# Interface mutations in an antibody Fv against mouse SAMSN-1

The binder, an antibody Fv, covers a patch of helix and loop on the mouse SAM-domain protein SAMSN-1. This surface combines exposed leucines with a tyrosine, a histidine and acidic side chains.

Target sequence: GSSGSSGRRENHQTIQEFLERIHLQEYTSTLLLNGYETLDDLKDIKESHLIELNIADPEDRARLLSAAESLLSGPSSG

Starting design: VH: QVQLQESGPELVKPGASVKISCKASGYSFTDSLMSWVKQSNGKSLEWIGIIVAFNGAKNYNQKFKGKATLTVDQASSTAYMQLNSLTSEDSAVYYCVRSIIGLGGKLYWGQGTTLTVSS VL: DIVLTQSPSSIYASLGERVTLTCKASQDVLKRLNWFQQKPGKSPKTLIYRVSNLADGVPSRFSGGGSGQDYSLTISSLEFEDIGIYYCLQRWGAPSTFGGGTRLEIK

Folding the sequences together gives this model.
């Protein structure tokens, strides 16, 4: 679910929507509760962080990392 | 536009429990991450815990496990914190703190609830 | 727990002076570092979130920077209304933790 503020988003995608797209929505609360509240917060995420979050399935970690890497395709640097 | 209204000050006896409320307005409440912060002696700040409004998932600072219980009521757009087994060490100002999913992580603070635990 | 060490603990500065406050984390907080101001008897007011984003209504004389373990808040020209205590807050590691504050006063 989007918030009520449509004019403030660059791409209209929340972490929940991002995770749903890659079928990892079960981790939404885990990320939100640990400071990953925006897609910008995912740009620096590493496998070690996912292990600390107890995302135990290596296939889930790889899929999340691969999808997060696509967020870096723009000109920004972290 | 975002407003957080906490319940009023509490004067309670040791051993009692208290439930502090935080009513949020602005944007959808279900997009809220609601945190609670204890401020002792007007300076010392401690994060108590955080709750996700849309499903009630929560994390607690280990120091406050067993002391604090966080809940939300989506129908009333209100977050609650219950504090149990009160002692003089629990006397403090308690803030609710809101961030809103999709709005960049900006934190909004309630006005604070003063709790005094006195014999 | 991630420890945030703020320095200096107190600043006594003149109006118009440039003031810099620092916040050092015991480990990398991946730029999840916020600053807020608290005036005596008042609730906190967010100044800066995620290192350098100014909150609505905060004067442009405030700015933030840093990365890794080392962060700063700068007031380019001190004004009388800037008196108060400034805190940093990290929201990367659980539990979230606060610095001990820097008290800012006018000479």
């Amino acid at each position: 679910g989007s918030s009520g503020s449509s004019g403030r988003r660059e791409n209209h995608q929340t972490i929940q929507e991002f995770l749903e797209r890659i079928h990892l929505q079960e981790y939404t609360s885990t990320l939100l509760l640990n400071g990953y509240e925006t897609l910008d917060d995912l740009k620096d995420i590493k496998e070690s962080h996912l292990i600390e979050l107890n995302i135990a399935d290596p296939e889930d970690r790889a899929r999340l990392l691969s999808a997060a890497e696509s967020l870096l395709s723009g000109p920004s640097s972290g | 536009q975002v407003q957080l209204q906490e319940s009023g000050p509490e004067l309670v006896k040791p051993g009692a429990s208290v439930k502090i409320s935080c009513k949020a307005s602005g944007y959808s409440f279900t997009d809220s991450l609601m945190s609670w912060v204890k401020q002792s002696n007007g300076k010392s700040l401690e994060w108590i815990g955080i709750i996700v409004a849309f499903n009630g998932a929560k994390n607690y600072n280990q120091k406050f496990k067993g002391k604090a219980t966080l809940t939300v009521d989506q129908a009333s757009s209100t977050a609650y914190m219950q504090l149990n087994s009160l002692t003089s060490e629990d006397s403090a100002v308690y803030y609710c703190v809101r961030s809103i999913i999709g709005l960049g992580g900006k934190l909004y603070w309630g006005q604070g609830t003063t709790l005094t635990v006195s014999s | 727990d991630i420890v945030l060490t703020q320095s200096p603990s107190s600043i006594y500065a003149s109006l118009g002076e440039r003031v810099t406050l620092t916040c050092k984390a015991s480990q990398d907080v991946l730029k999840r570092l916020n600053w807020f101001q608290q005036k005596p008897g008042k609730s906190p007011k967010t100044l800066i979130y995620r290192v350098s984003n100014l909150a609505d209504g905060v004067p442009s004389r405030f700015s933030g920077g840093g990365s890794g373990q080392d962060y700063s808040l700068t007031i380019s020209s001190l004004e009388f209304e800037d008196i108060g205590i400034y805190y940093c807050l990290q929201r990367w590691g659980a539990p979230s933790t606060f610095g001990g504050g820097t008290r800012l006063e006018i000479k």

Numbering is sequential along each chain and follows no antibody scheme. All structures and effects come from computational comparison of predicted complexes, and none is measured.

In the starting design, the heavy-chain loops sit over target Leu32 and Leu33 and reach Thr14, Ser29 and Glu37. The light chain meets target Tyr36, Glu37, Asp41 and His49. Each variant is built on, and compared with, the running best, which is initially the starting design.

## 1. Heavy-chain D31E

D31E in CDR-H1 is predicted to leave binding about the same. Neither aspartate nor the longer glutamate makes a steady contact with the target, so the mutation keeps the charge and adds no interaction. It is not carried forward.

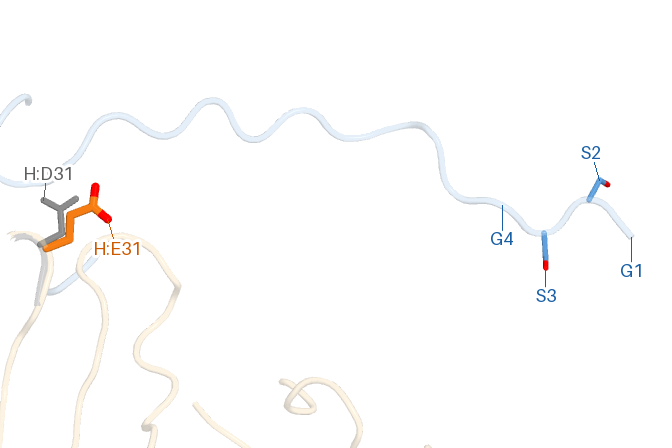
Heavy-chain D31E near target Gly1, Ser2, Ser3 and Gly4, with the old side chain in gray, the new one in orange and target residues in blue. In every panel, a dashed line is a polar contact in that particular model; the text goes by what most predictions agree on, which may be fewer bonds.

## 2. Heavy-chain F54G

F54G in CDR-H2 is predicted to weaken binding. The phenylalanine ring rests against target Leu32, whereas glycine has no side chain and makes no lasting contact. Uncovering part of this hydrophobic surface probably accounts for the loss, and phenylalanine stays.

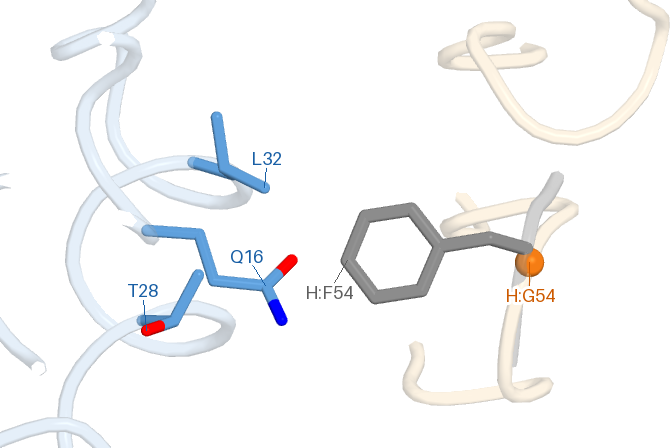
Heavy-chain F54G with target Gln16, Thr28 and Leu32.

## 3. Heavy-chain N55T

Replacing CDR-H2 Asn55 with threonine is predicted to weaken binding. Both residues hydrogen-bond to target Ser29, but in the variant the neighboring heavy-chain Phe54 loses its contact with target Leu32. The branched threonine may alter the local loop shape, preserving its own bond at a neighbor's expense. Asparagine is kept.

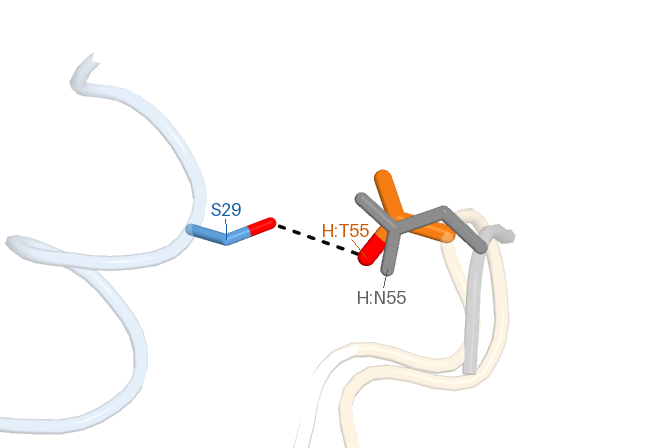
Heavy-chain N55T beside target Ser29.

## 4. Light-chain R32T

The CDR-L1 mutation R32T is predicted to weaken binding. Arginine lies against target Tyr36 and Asp41, forms a salt bridge with Asp41 and hydrogen-bonds to its backbone. The short, neutral threonine only grazes target Gly35. Light-chain Arg50 gains contact with target Asp41, but this apparently cannot make up for the lost reach and charge. Arginine stays.

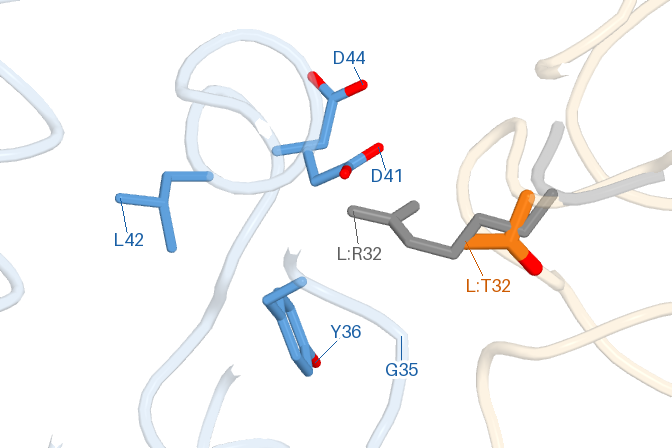
Light-chain R32T with target Gly35, Tyr36, Asp41, Leu42 and Asp44.

## 5. Heavy-chain L33T

L33T in CDR-H1 is predicted to weaken binding. The leucine fits against target Leu32 and Glu37, and threonine trades that packing for a hydrogen bond to Glu37. Light-chain Arg32 also gains contact with target Gly35 while losing its bond to the target Asp41 backbone. Nonpolar cover seems to be worth more here than another polar partner for the glutamate, and the mutation is discarded.

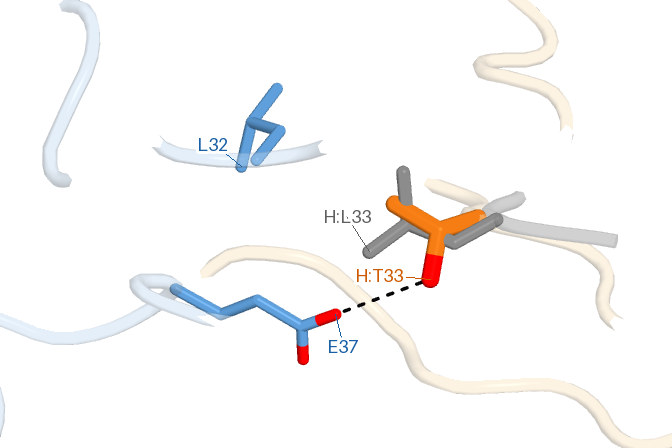
Heavy-chain L33T with target Leu32 and Glu37.

## 6. Heavy-chain Y27E

Predicted binding is essentially unchanged by Y27E in CDR-H1. Neither the aromatic ring nor the acid that replaces it engages the target consistently, which may explain why so large a chemical change matters so little. The running best stands.

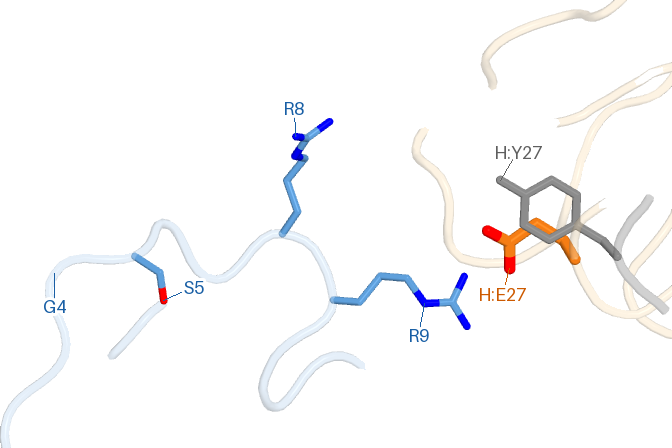
Heavy-chain Y27E near target Gly4, Ser5, Arg8 and Arg9.

## 7. Heavy-chain G104S

G104S in CDR-H3 is predicted to have little effect on binding. Glycine just brushes target Thr38, and serine finds no regular partner on the target for its hydroxyl. With little lost or gained, glycine remains.

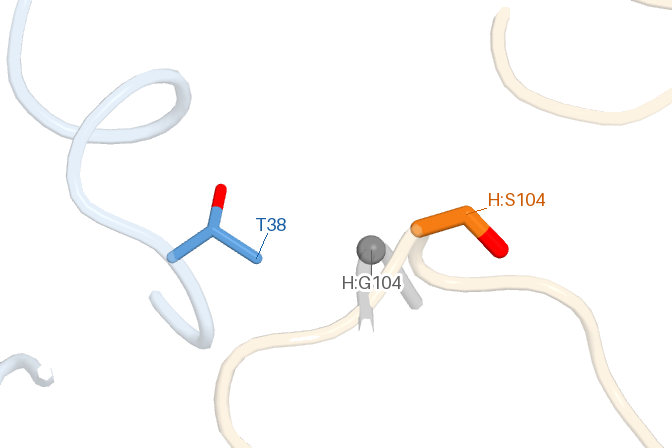
Heavy-chain G104S near target Thr38.

## 8. Light-chain L30Y

With L30Y in CDR-L1, binding is predicted to stay about level. Leucine contacts target His49, and the larger tyrosine keeps that contact while extending to target Asp44. The wider footprint brings no evident benefit, so the mutation is not adopted.

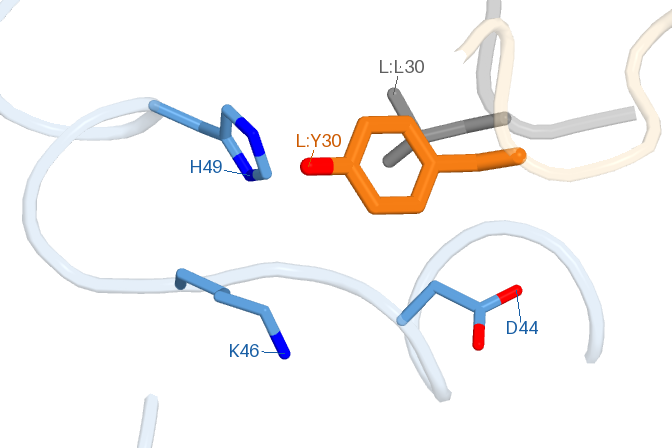
Light-chain L30Y with target Asp44, Lys46 and His49.

## 9. Heavy-chain S99T

S99T in CDR-H3 is predicted to be neutral for binding. Serine and threonine both hydrogen-bond to target Glu37, and the added methyl group appears to be tolerated without contributing. Serine is retained.

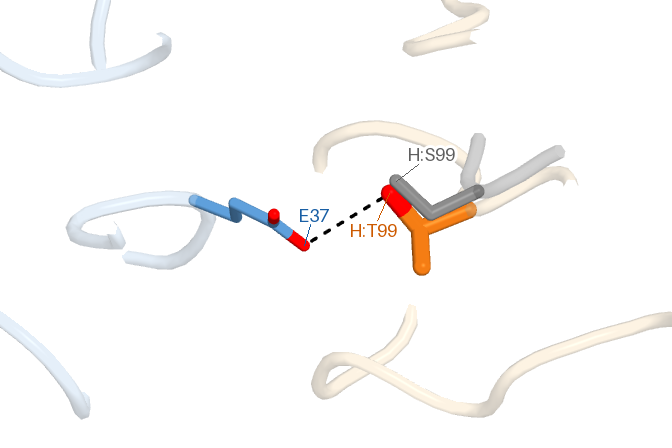
Heavy-chain S99T beside target Glu37.

## 10. Heavy-chain I101V

Shortening CDR-H3 Ile101 to valine is predicted to weaken binding. Both side chains touch target Thr14 and Leu32, so the contacts alone do not explain the result. Valine, one carbon smaller, may fill the space less snugly. Isoleucine stays.

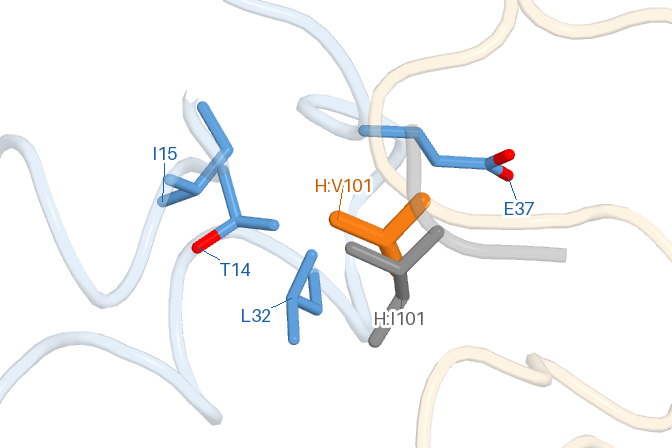
Heavy-chain I101V with target Thr14, Ile15, Leu32 and Glu37.

## 11. Heavy-chain Y27Q

Y27Q in CDR-H1 is predicted to make no real difference to binding. Like tyrosine and glutamate, glutamine forms no persistent target contact here. Aromatic, acidic and neutral polar side chains thus fare alike, and tyrosine remains.

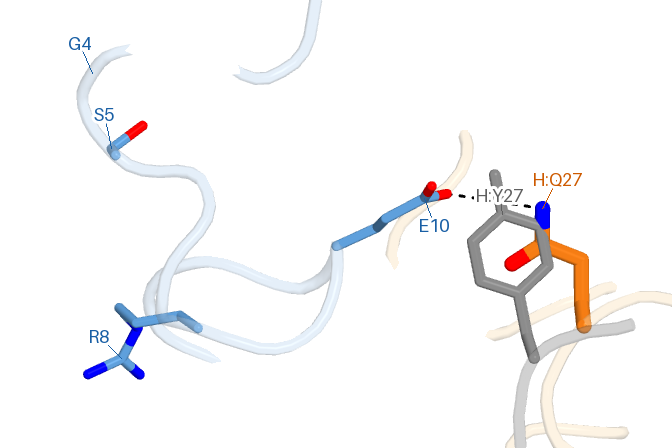
Heavy-chain Y27Q near target Gly4, Ser5, Arg8 and Glu10.

## 12. Light-chain W92Q

W92Q in CDR-L3 is predicted to strengthen binding. Tryptophan lies against target Tyr36 and His49, while glutamine instead forms a hydrogen bond to Tyr36. A flexible amide may suit this partly polar surface better than a bulky indole ring does. The variant becomes the running best.

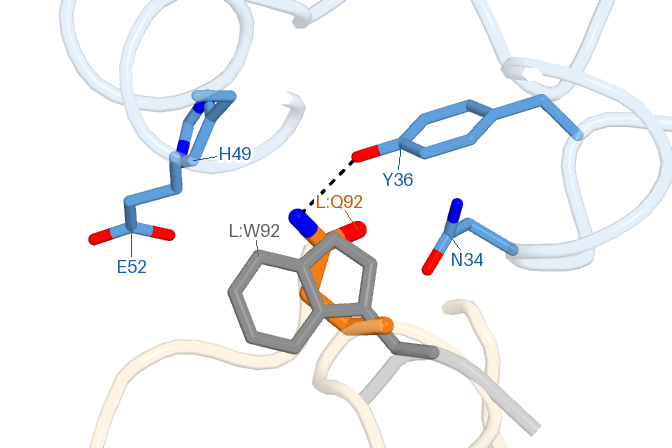
Light-chain W92Q with target Asn34, Tyr36, His49 and Glu52.

## 13. Heavy-chain N59Y

N59Y in CDR-H2 is predicted to weaken binding greatly. Asparagine and tyrosine both contact target Leu33, and no lost interaction accounts for the drop. One possibility is that the ring is too large for this site. The running best keeps its asparagine.

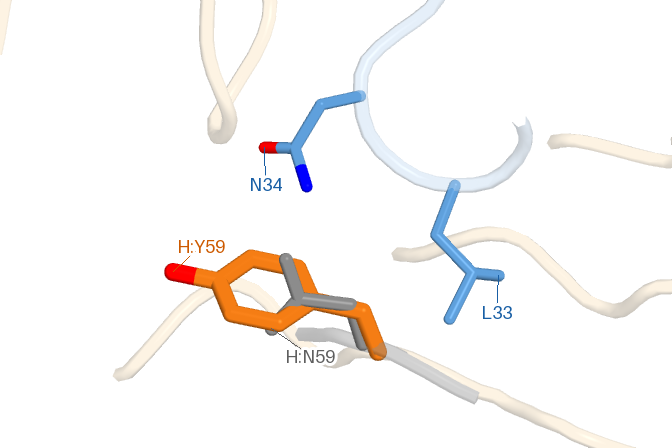
Heavy-chain N59Y with target Leu33 and Asn34.

## 14. Light-chain R32I

The CDR-L1 mutation R32I is predicted to weaken binding severely. In the running best, arginine hydrogen-bonds to the backbone of target Asn34 and Gly35, lies along Gly35, Tyr36 and Asp41, and forms a salt bridge with Asp41.

The isoleucine variant cannot be placed reliably on the target, so its contacts are unknown. Together with R32T, the result suggests that this site needs a long, positively charged hydrogen-bond donor. Arginine is kept.

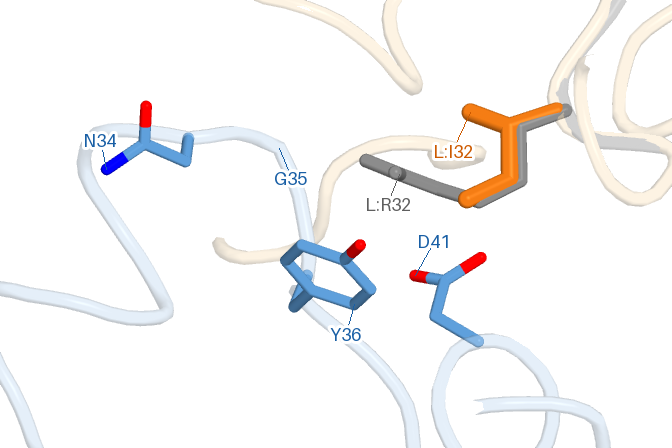
Light-chain R32I, overlaid on the earlier design's pose, with target Asn34, Gly35, Tyr36 and Asp41.

## 15. Heavy-chain S99H

S99H in CDR-H3 is predicted to leave binding much as it is. Histidine preserves serine's hydrogen bond to target Glu37 and adds packing against it, while light-chain Arg32 loses its packing against target Asp41. Every residue tried here supplies the bond to the glutamate, which may be why they perform similarly. Serine stays.

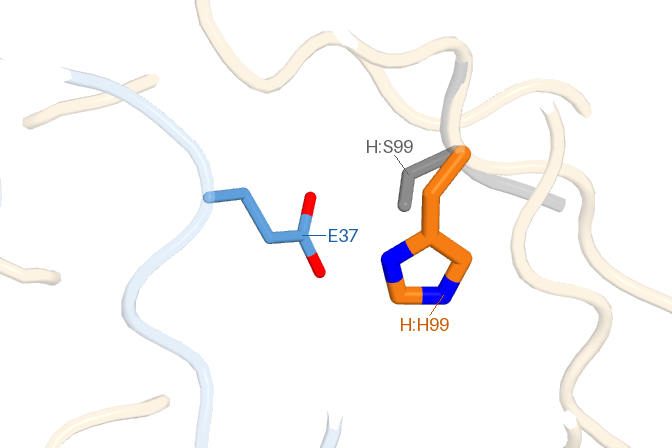
Heavy-chain S99H beside target Glu37.

## 16. Heavy-chain G102L

No appreciable change in binding is predicted for G102L in CDR-H3. Glycine has no steady target contact, whereas leucine reaches target Thr14. The adjacent heavy-chain Ile101, however, loses touch with target Leu32, so gain and loss may cancel. The mutation is not carried forward.

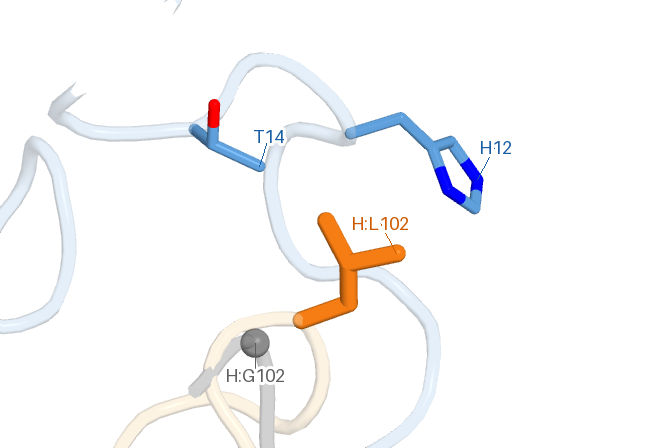
Heavy-chain G102L with target His12 and Thr14.

## 17. Heavy-chain G104H

G104H in CDR-H3 is predicted to leave binding roughly unchanged. Glycine skims target Thr38, and histidine makes only marginal contact with Thr38 and Arg9. Elsewhere, heavy-chain Val52 gains contact with target Leu32 as heavy-chain Ile101 loses target Thr14. Position 104 appears peripheral, and glycine remains.

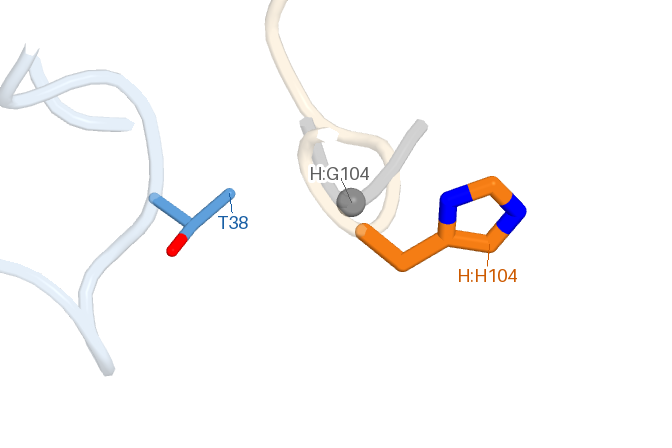
Heavy-chain G104H near target Thr38.

## 18. Heavy-chain V52L

V52L in CDR-H2 is predicted to strengthen binding. In the running best, valine touches only target Leu33, while the longer leucine spans Ser29, Leu32 and Leu33.

The pose also shifts. Heavy-chain Ser28 and Thr30 gain hydrogen bonds to target Glu10, though heavy-chain Asp31 comes close to that like charge. Heavy-chain Ile101 loses contact with target Thr14, and light-chain Arg50 loses a salt bridge to target Asp40. Fuller cover of the leucine pair is a plausible cause of the gain, but cannot be separated from this rearrangement. The variant becomes the running best.

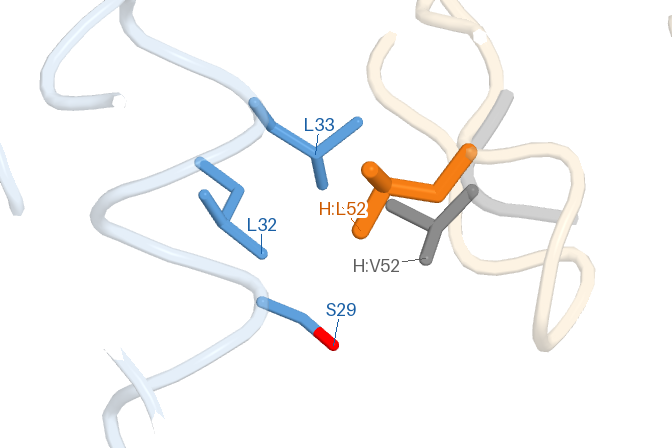
Heavy-chain V52L with target Ser29, Leu32 and Leu33.

## The final design

The best design overall carries light-chain W92Q and heavy-chain V52L. It is predicted to bind more strongly than the starting design, and its modelled interface has moderate confidence.

Final design: VH: QVQLQESGPELVKPGASVKISCKASGYSFTDSLMSWVKQSNGKSLEWIGIILAFNGAKNYNQKFKGKATLTVDQASSTAYMQLNSLTSEDSAVYYCVRSIIGLGGKLYWGQGTTLTVSS VL: DIVLTQSPSSIYASLGERVTLTCKASQDVLKRLNWFQQKPGKSPKTLIYRVSNLADGVPSRFSGGGSGQDYSLTISSLEFEDIGIYYCLQRQGAPSTFGGGTRLEIK

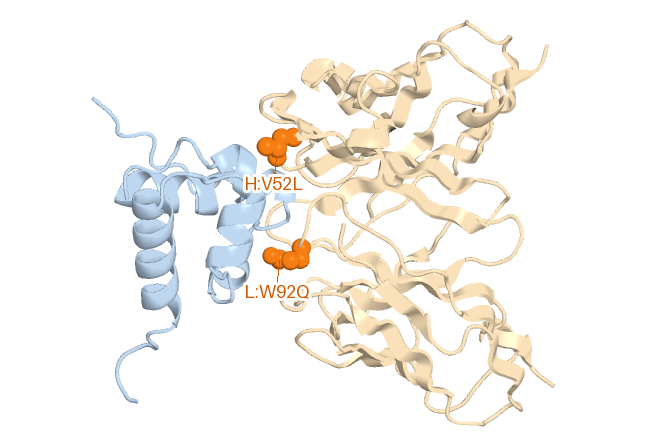
The final complex, with the target in pale blue, the binder in pale orange and the side chains that differ from the start as orange spheres.

## What the target wants from a binder

The predictions favor close nonpolar cover of target Leu32 and Leu33, supplied by heavy-chain Leu33, Ile50, Leu52, Phe54 and Ile101. Leucine is preferred to valine at 52, and smaller replacements at 33, 54 and 101 are each predicted to weaken binding. Beside this patch, asparagine is favored over threonine at heavy-chain 55 and strongly over tyrosine at 59.

On the acidic side, the predictions favor light-chain Arg32 against target Asp41. Target Glu37 pairs with light-chain Arg91, which is not varied, and with a hydrogen-bond donor at heavy-chain 99, where serine, threonine and histidine all serve. At light-chain 92, a glutamine bonded to target Tyr36 is preferred to tryptophan.

The mutations tried at heavy-chain 27, 31, 102 and 104 and light-chain 30 offer no predicted gain. Heavy-chain Asp31, however, contacts target Glu10, Asn11 and His12 in the final pose, so its earlier tolerance may no longer hold. The predictions argue most strongly against replacing light-chain Arg32 with a short, uncharged side chain and against placing tyrosine at heavy-chain 59.